The binder covered a highly charged surface of a DUF3870 domain-containing protein from Clostridia. Most of this surface was helical, with lysines, arginines and glutamates alongside a little hydrophobic ground, and the rest came from small polar residues and a lysine on strands and loops. All structures and binding effects described here were computed, and only experiments could confirm them.

Target sequence: MKRMDGRILVGGSAKPPKEVTVYQTMTVQLLIDTETNCIVETNFNLLSPLTQACLEELVNGYCLNDSLEPLFKEIKEKICLSTTGALIRAIKNAVERYKERALNLD

Starting antibody Fv: VH: EVQLVESGGGLVQPGGSLRLSCAASGFTFDDDYTHWVRQAPGKGLEWVAYIDPYDGYTDYADSVKGRFTISADTSKNTAYLQMNSLRAEDTAVYYCAREDDDGDDDYDYVLAYWGQGTLVTVSS VL: DIQMTQSPSSLSASVGDRVTITCRASQDIEKKVAWYQQKPGKAPKLLIYSASSLQSGVPSRFSGSGSGTDFTLTISSLQPEDFATYYCQQNKRRRFTFGQGTKVEIK

Folding the sequences together gives this model.
Amino acid sequence: MKRMDGRILVGGSAKPPKEVTVYQTMTVQLLIDTETNCIVETNFNLLSPLTQACLEELVNGYCLNDSLEPLFKEIKEKICLSTTGALIRAIKNAVERYKERALNLD
Amino acid sequence: EVQLVESGGGLVQPGGSLRLSCAASGFTFDDDYTHWVRQAPGKGLEWVAYIDPYDGYTDYADSVKGRFTISADTSKNTAYLQMNSLRAEDTAVYYCAREDDDGDDDYDYVLAYWGQGTLVTVSS
Amino acid sequence: DIQMTQSPSSLSASVGDRVTITCRASQDIEKKVAWYQQKPGKAPKLLIYSASSLQSGVPSRFSGSGSGTDFTLTISSLQPEDFATYYCQQNKRRRFTFGQGTKVEIK
């Protein structure tokens, strides 16, 4: 099965807090299965492989048919970084793009 | 002081084209999303389009999709709305407006800053 | 898209009156509603976001409430500068939709 079969890649971005200087923009890419509306793979523009791995565990497999609030609550509880808010906003922005393109979420 | 100034409105025939400009001062376009919102004479507000400042992603209301193009030139701190195949129902005051993401936990998409609008009249 | 239905379409009131405007969303939008004030010939001005949060510089006589599908804007004691048209807006999606507006006029 090829990576892109029945899937689309969407991106989203958000500005980190101004005291964060190592990132100009926080970005996420979500590979989403268009039949199930579930996130298959997630990538962030992060310097830390540990942070990336932790976020993948929380985000991969999440289905967008449901509200995102449980996902965001879990991220806030488990990912305690100055960038956590920006990561959440980047995910929101990526999901918004998916909903705009998807035929069965609205 | 944060300001948005629209220009480029005027009288145009049906089927014609017009380009609106939204010049920003007191902030840069790569800070937050820019929107166009229009208001037909005596009517309510209608969202038209937005542009993502970070990678140029856009979306449009169904009523204008395929005819209007939003764009930005960050070197001029200016957004544009290219309007093609204009119809009488496109007659409106066109506002540019801007989000103000305060970076909080549950950011709401709100239009905190508005220009004063530019009138587009589409008439034979 | 999410429809916003606003009522009444107009009302007449006197200075000092309590004014209530309602807005109903076609689906659950949580607290993702904003309220705007617009005077003739002017751009809209943001009053309320997140259903009940007051924008900076907005007088405390303005308040908002609601969650889910039903939302209310209240002006506790109407002032002469409050005669305007008011709009609700859903912002659960960035494809914004607005109520049709409520014109508040002098009685």

Binder residues carry H: for the heavy chain or L: for the light chain, and target residues have no prefix. Numbering is sequential along each chain and follows no antibody scheme. Each round mutated the working design, meaning the best one so far.

Round 1 introduced H:p.Asp55Ala/H:p.Gly103Trp. H:Asp55 in CDR-H2 had formed a salt bridge with Arg97, and the backbone of H:Gly103 in CDR-H3 had hydrogen-bonded to Arg89. The predicted effect was a large drop in affinity. The variant could not be placed reliably, so either the lost charge or the added bulk may have been responsible.

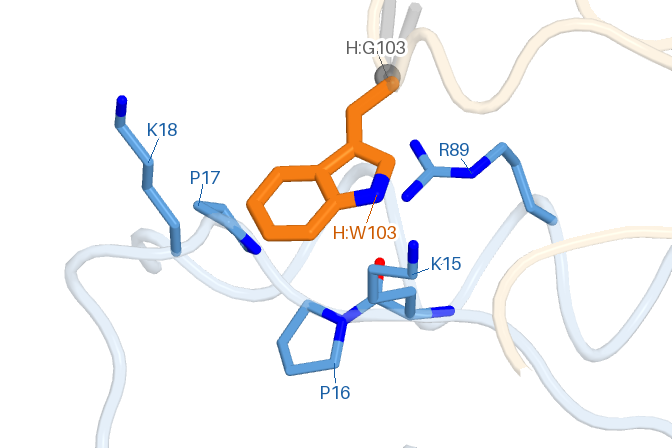
H:p.Gly103Trp laid onto the earlier pose near Lys15, Pro16 and Arg89, with the old residue gray, the new one orange and target residues blue. In every panel, a dashed line is a polar contact in that particular model; the text follows the consensus of the predictions, so the two can differ.

Round 2 tried H:p.Tyr54Leu/H:p.Asp55Arg, replacing a ring that lay against Ser13 and Thr25 and the aspartate paired with Arg97. These mutations probably impaired binding severely, according to the prediction. No dependable complex emerged, although an arginine facing Arg97 would plausibly turn attraction into repulsion.

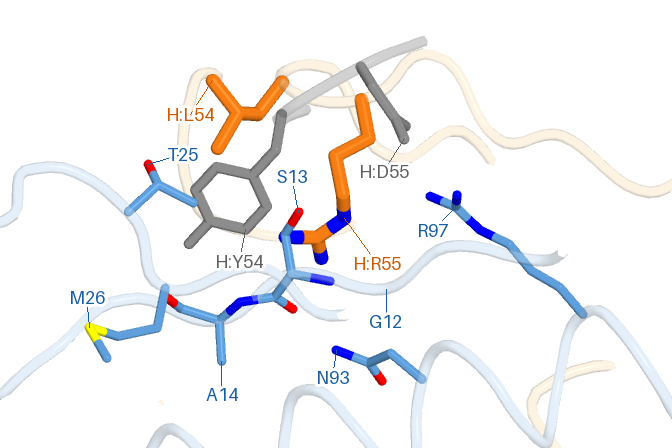
H:p.Tyr54Leu/H:p.Asp55Arg laid onto the earlier pose beside Ser13, Thr25 and Arg97.

Round 3 combined H:p.Asp105Leu/L:p.Arg93Ile. H:Asp105 had grazed Lys76 and Ile88, while L:Arg93 in CDR-L3 had rested against Glu96 and the like-charged Lys99. This binder was predicted to engage the target less tightly than the working design. Its placement was uncertain, but greasy side chains may have been a poor match for such charged surroundings.

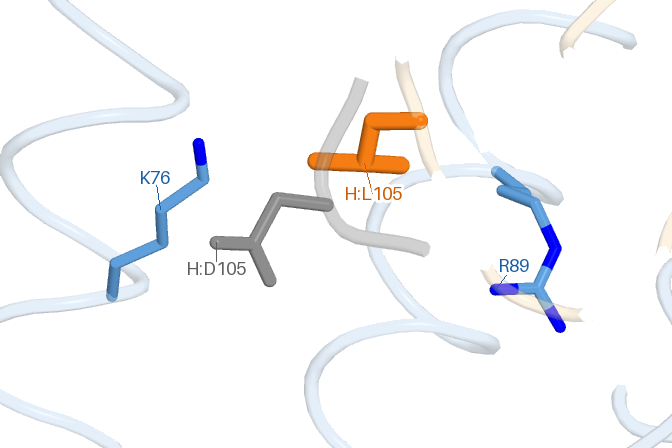
H:p.Asp105Leu superimposed on the earlier pose near Lys76 and Arg89.

In round 4, H:p.Tyr54Glu/L:p.Arg95Glu replaced the tyrosine over Ser13 and Thr25 and an arginine at the fringe of Glu96 and Glu100. Computed binding came out much weaker than for the working design. There was no trustworthy structure to inspect, though a new acid near those target glutamates could have been repelled.

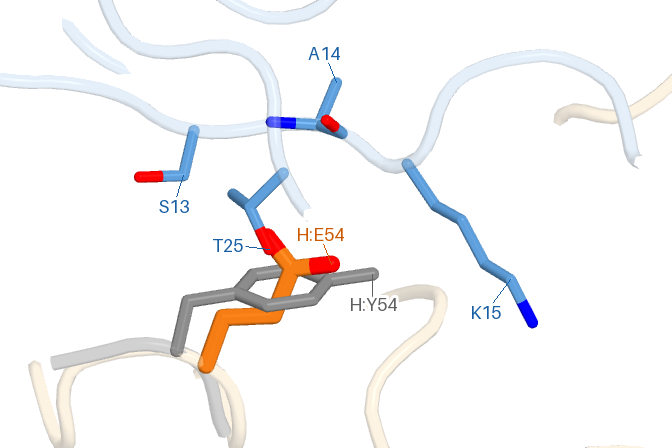
H:p.Tyr54Glu beside Ser13, Lys15 and Thr25.

Round 5 made H:p.Asp55Glu alone, lengthening the salt-bridge partner of Arg97 by one methylene. The predicted result was sharply lower affinity, with no settled binding position. Because the charge was preserved, this site apparently depended on the reach and geometry of aspartate.

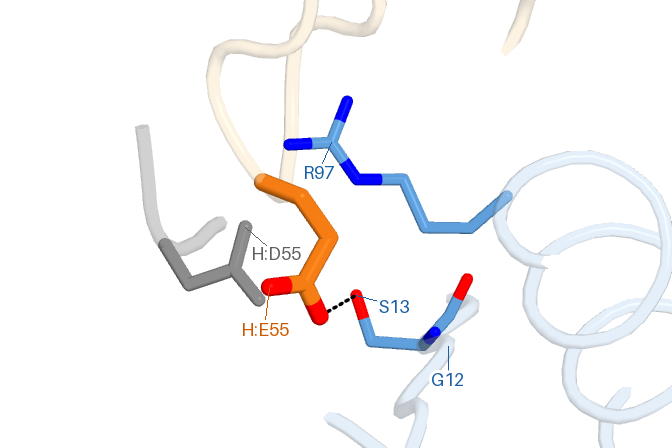
H:p.Asp55Glu with Gly12, Ser13 and Arg97.

Round 6 brought H:p.Asp31Pro/H:p.Tyr54Arg/H:p.Tyr57Arg/L:p.Arg94Ile. H:Asp31 had paired with Lys15, and H:Tyr54 had covered Ser13 and Thr25. H:Tyr57 had leaned on Arg97 and hydrogen-bonded to Glu100, while L:Arg94 had hydrogen-bonded to Asn93 and, through its backbone, to Glu96. In the model, this set probably did great harm to binding. With no reliable arrangement and so much changed, no single mutation could be blamed.

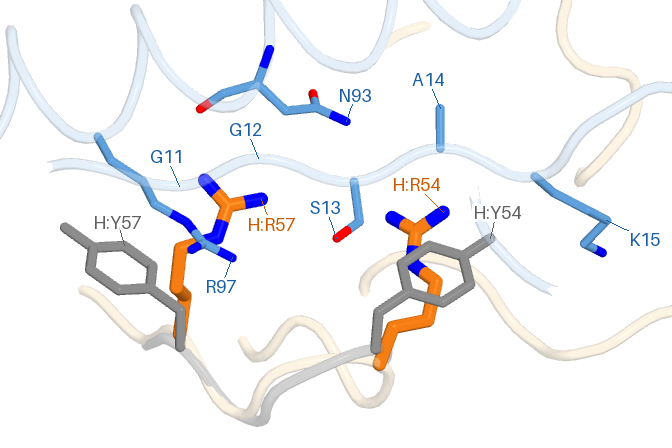
H:p.Tyr54Arg/H:p.Tyr57Arg laid onto the earlier pose near Ser13, Lys15, Asn93 and Arg97.

Round 7 tested H:p.Tyr54Asp/H:p.Gly103His/H:p.Asp106Tyr/H:p.Tyr109His. H:Tyr54 had met Ser13 and Thr25, and H:Gly103 had bonded to Arg89. H:Asp106 had only brushed Lys92, and H:Tyr109 had skimmed Lys92, Asn93 and Glu96. The variant was expected to hold the target less tightly than the working design. Its contacts were too uncertain to explain why.

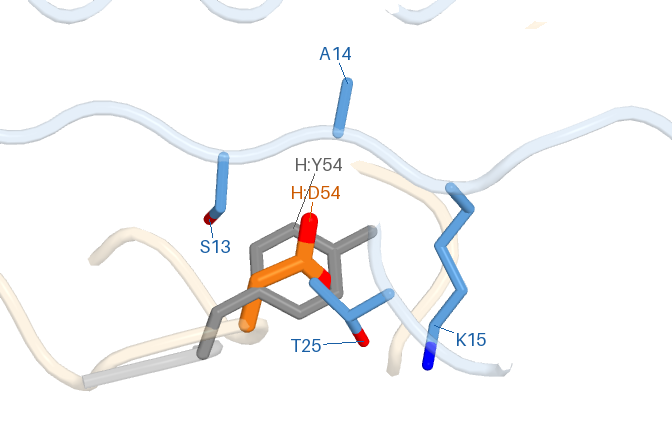
H:p.Tyr54Asp next to Ser13, Ala14, Lys15 and Thr25.

Round 8 used H:p.Tyr57Gly to remove the side chain that lay along Arg97 and hydrogen-bonded to Glu100. Predicted binding came out weaker than for the working design. The complex was poorly defined, but glycine could supply neither side-chain interaction and may also have loosened CDR-H2.

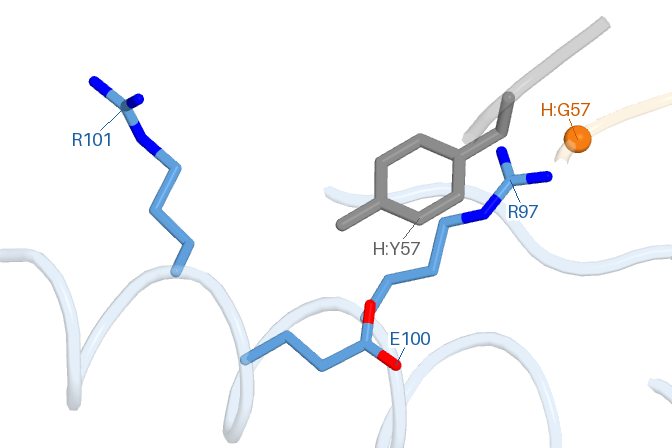
H:p.Tyr57Gly facing Arg97, Glu100 and Arg101.

Round 9 applied H:p.Asp52Glu/H:p.Tyr54Leu/H:p.Tyr57Phe/L:p.Lys32Leu. H:Asp52 had formed a salt bridge with Arg97, H:Tyr54 had touched Ser13 and Thr25, H:Tyr57 had contacted Arg97 and Glu100, and L:Lys32 had sat near the like-charged Lys92. The computed effect was a steep fall in affinity, leaving the starting Fv as the working design. No credible pose was found. Lengthening an aspartate at Arg97 recalled round 5, but its share of the loss was unknown.

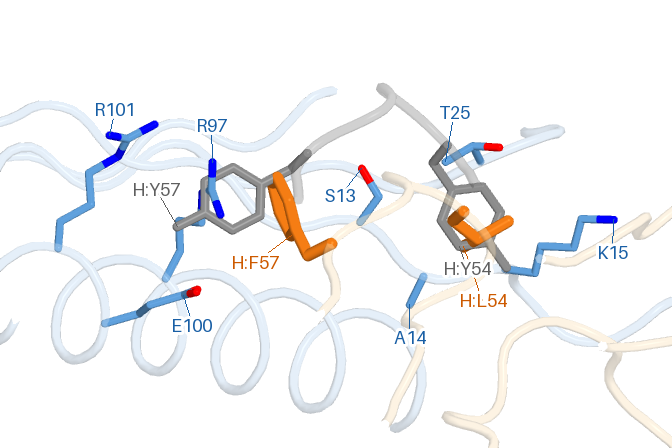
H:p.Tyr54Leu/H:p.Tyr57Phe with Ser13, Thr25, Arg97 and Glu100.

Round 10 introduced H:p.Tyr50Asn/H:p.Tyr109Trp. H:Tyr50 had hydrogen-bonded to Glu100, whereas H:Tyr109 had scarcely reached Lys92, Asn93 and Glu96. By the prediction, the pair probably improved binding greatly, and both mutations entered the working design.

H:Trp109 settled against Lys92 and Glu96 and hydrogen-bonded to Asn93, while H:Asn50 made no lasting contact. Elsewhere, H:Asp31 gained packing against Lys15, and H:Tyr54 against Thr27. The larger indole plausibly covered the aliphatic stems of helical side chains that tyrosine had only skimmed, although neither mutation was tested alone.

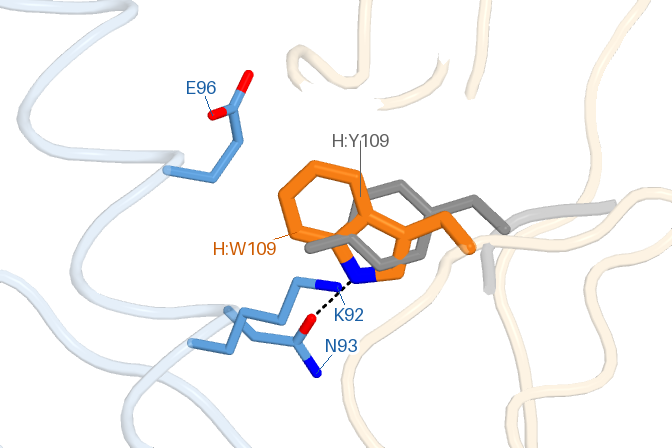
H:p.Tyr109Trp beside Lys92, Asn93 and Glu96.

Round 11 made H:p.Asp59Tyr, replacing an acid that pressed against the similarly charged Glu100. This binder was predicted to engage the target about as tightly as the working design, and the mutation was not kept. The tyrosine lay against Glu96 and Glu100 and hydrogen-bonded to the Arg97 backbone, and L:Arg95 gained a salt bridge to Glu100. However, H:Tyr57 lost its hydrogen bond to Glu100, so gains and losses may have cancelled.

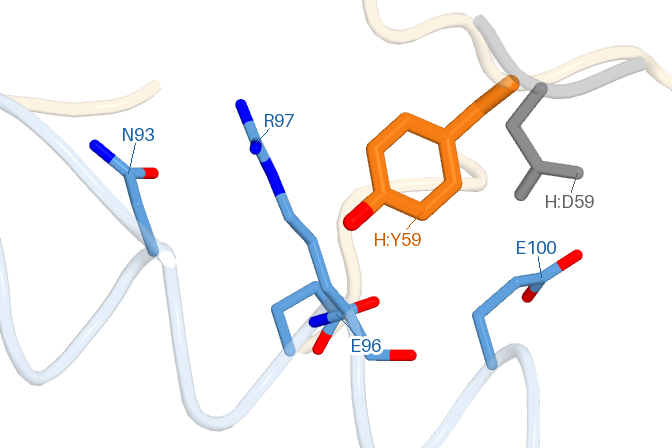
H:p.Asp59Tyr near Glu96, Arg97 and Glu100.

Round 12 tried H:p.Tyr107Trp at a CDR-H3 position whose backbone had hydrogen-bonded to Lys92. Modelled binding came out stronger than for the working design, and the mutation was carried forward.

H:Trp107 retained the backbone bond, nestled against Glu69, Phe72, Ile88 and Lys92, and hydrogen-bonded to Glu69. H:Asp108 gained a salt bridge to Lys92 while coming close to the like-charged Glu69, and H:Lys65 hydrogen-bonded to the target's Asn104. Tryptophan likely suited this patch because it offered both a broad nonpolar face and a hydrogen-bond donor.

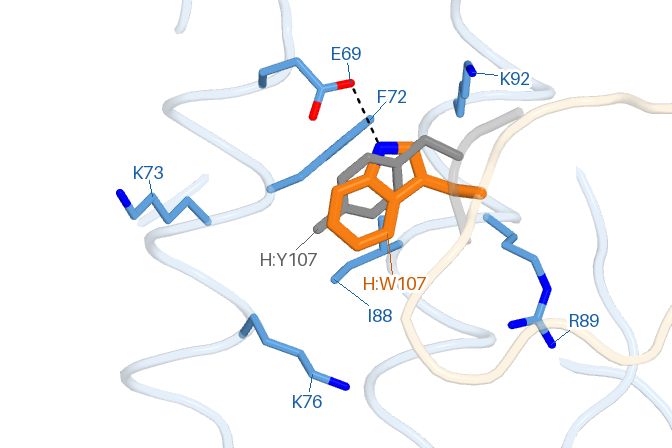
H:p.Tyr107Trp among Glu69, Phe72, Ile88 and Lys92.

Round 13 combined H:p.Asp52Leu/H:p.Tyr57Trp. The aspartate had paired with Arg97, and the tyrosine had flanked that arginine while bonding to Glu100. The predicted effect was lower affinity, so both mutations were set aside. H:Leu52 only grazed Ser13 and Arg97, whereas H:Trp57 preserved the tyrosine's contacts and added Arg101. Some packing appeared elsewhere, but H:Trp107 lost Glu69 and Phe72 as it picked up Arg89. That shift and the missing salt bridge may have outweighed the gains.

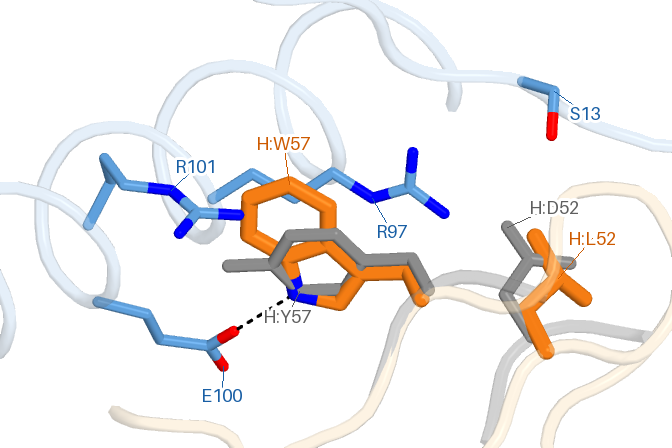
H:p.Asp52Leu/H:p.Tyr57Trp around Ser13, Arg97, Glu100 and Arg101.

Round 14 brought H:p.Asp59Leu/H:p.Asp101Thr/L:p.Lys32Trp/L:p.Lys92Leu. H:Asp59 had still abutted Glu100, and H:Asp101 by then made only glancing contact with Arg89. L:Lys32 had paired with Glu69 while lying near the target's Lys92, and L:Lys92 had brushed Glu96. The calculation suggested that this set probably improved binding, and all of it joined the working design.

H:Leu59 rested against Glu100, H:Thr101 against Arg89 and L:Trp32 against Glu69, while L:Leu92 stayed peripheral. L:Arg93 and L:Arg95 gained salt bridges to Glu100, and H:Asp108 no longer crowded Glu69, though H:Tyr57 and H:Lys65 lost their hydrogen bonds. Relief of like-charge repulsion was a plausible reason, but removing the H:Asp59 charge had not been enough in round 11, and the credit belonged to the whole set.

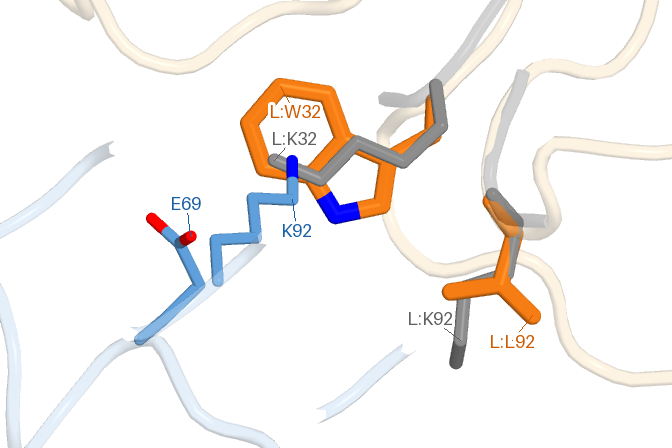
L:p.Lys32Trp/L:p.Lys92Leu with the target's Glu69 and Lys92.

Round 15 tested H:p.Tyr54Lys, where the ring had spanned Ser13, Thr25 and Thr27. The variant was expected to bind about as tightly as the working design, which kept its tyrosine. The lysine lay against Ser13 and Ala14, its long stem perhaps standing in for the ring. An aromatic residue therefore seemed dispensable in this background, and the earlier losses involving this position had all included other mutations.

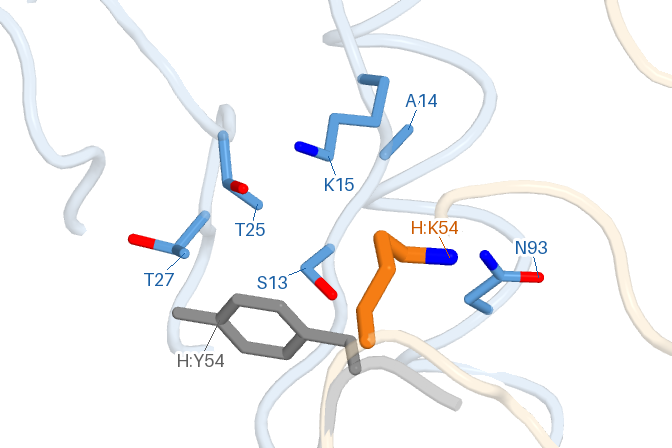
H:p.Tyr54Lys beside Ser13, Ala14, Thr25 and Thr27.

Round 16 applied H:p.Asp30Ser/H:p.Trp107Tyr/H:p.Trp109Phe/L:p.Trp32Glu. H:Asp30 had formed a salt bridge with Lys15, and H:Trp107 had covered Glu69, Phe72, Ile88 and Lys92. H:Trp109 had lain on Lys92 and Glu96, and L:Trp32 on Glu69. Predicted binding came out weaker than for the working design, which stayed unchanged.

H:Ser30 hardly reached Lys15, and H:Tyr107 left Glu69 and Phe72 to lie against Lys76, Gly85 and Ile88. H:Phe109 kept the same packing partners and L:Glu32 paired with Lys92, but the H:Asp104 backbone bond to Lys76 and the L:Arg93 bridge to Glu100 disappeared. The smaller ring at H:107 likely contributed, since round 12 had isolated the opposite exchange.

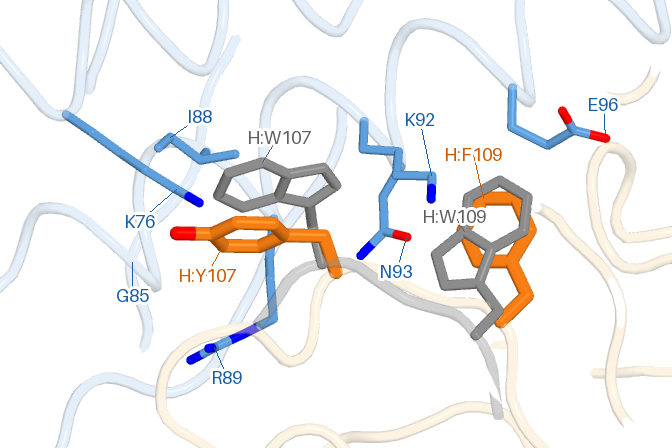
H:p.Trp107Tyr/H:p.Trp109Phe near Lys76, Ile88, Lys92 and Glu96.

The best design overall came from round 14 and was predicted to bind far more strongly than the start. It carried H:p.Tyr50Asn/H:p.Asp59Leu/H:p.Asp101Thr/H:p.Tyr107Trp/H:p.Tyr109Trp/L:p.Lys32Trp/L:p.Lys92Leu.

Final sequence: VH: EVQLVESGGGLVQPGGSLRLSCAASGFTFDDDYTHWVRQAPGKGLEWVANIDPYDGYTLYADSVKGRFTISADTSKNTAYLQMNSLRAEDTAVYYCAREDTDGDDDWDWVLAYWGQGTLVTVSS VL: DIQMTQSPSSLSASVGDRVTITCRASQDIEKWVAWYQQKPGKAPKLLIYSASSLQSGVPSRFSGSGSGTDFTLTISSLQPEDFATYYCQQNLRRRFTFGQGTKVEIK

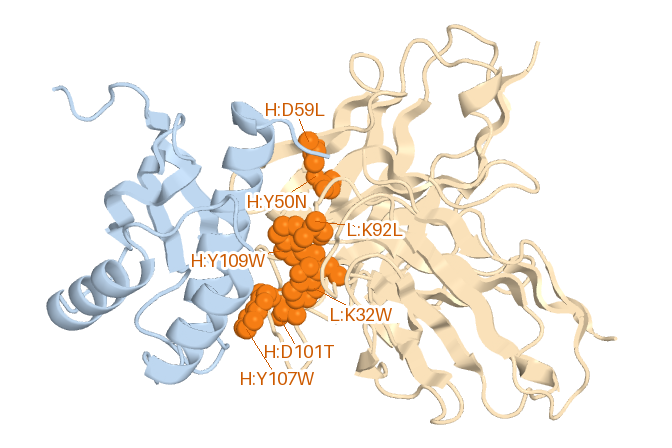
The whole final complex, with the target pale blue, the binder pale orange and side chains that differ from the start as orange spheres.

Against this target, the predictions favored large CDR-H3 aromatics on the helical surface, with well-matched charges around them. Tryptophan at H:107, over Phe72 and Ile88, had the cleanest support, while tryptophan at H:109, over Lys92 and Glu96, was part of the largest gain. Arg97 was best served by short acids at H:52 and H:55 with tyrosine at H:57. The favored interface also set aspartates at H:30 and H:31 against Lys15, and arginines at L:93 to L:95 along Asn93, Glu96 and Glu100. Neutral residues at H:59, H:101, L:32 and L:92 were favored as a group, and H:54 accepted either tyrosine or lysine.

The predictions argued against altering H:Asp55, even to glutamate, stripping the side chain from H:Tyr57, or returning H:Trp107 to tyrosine. Less directly, they discouraged replacing H:Asp52, H:Gly103 or the CDR-L3 arginines, which had been changed only in combinations.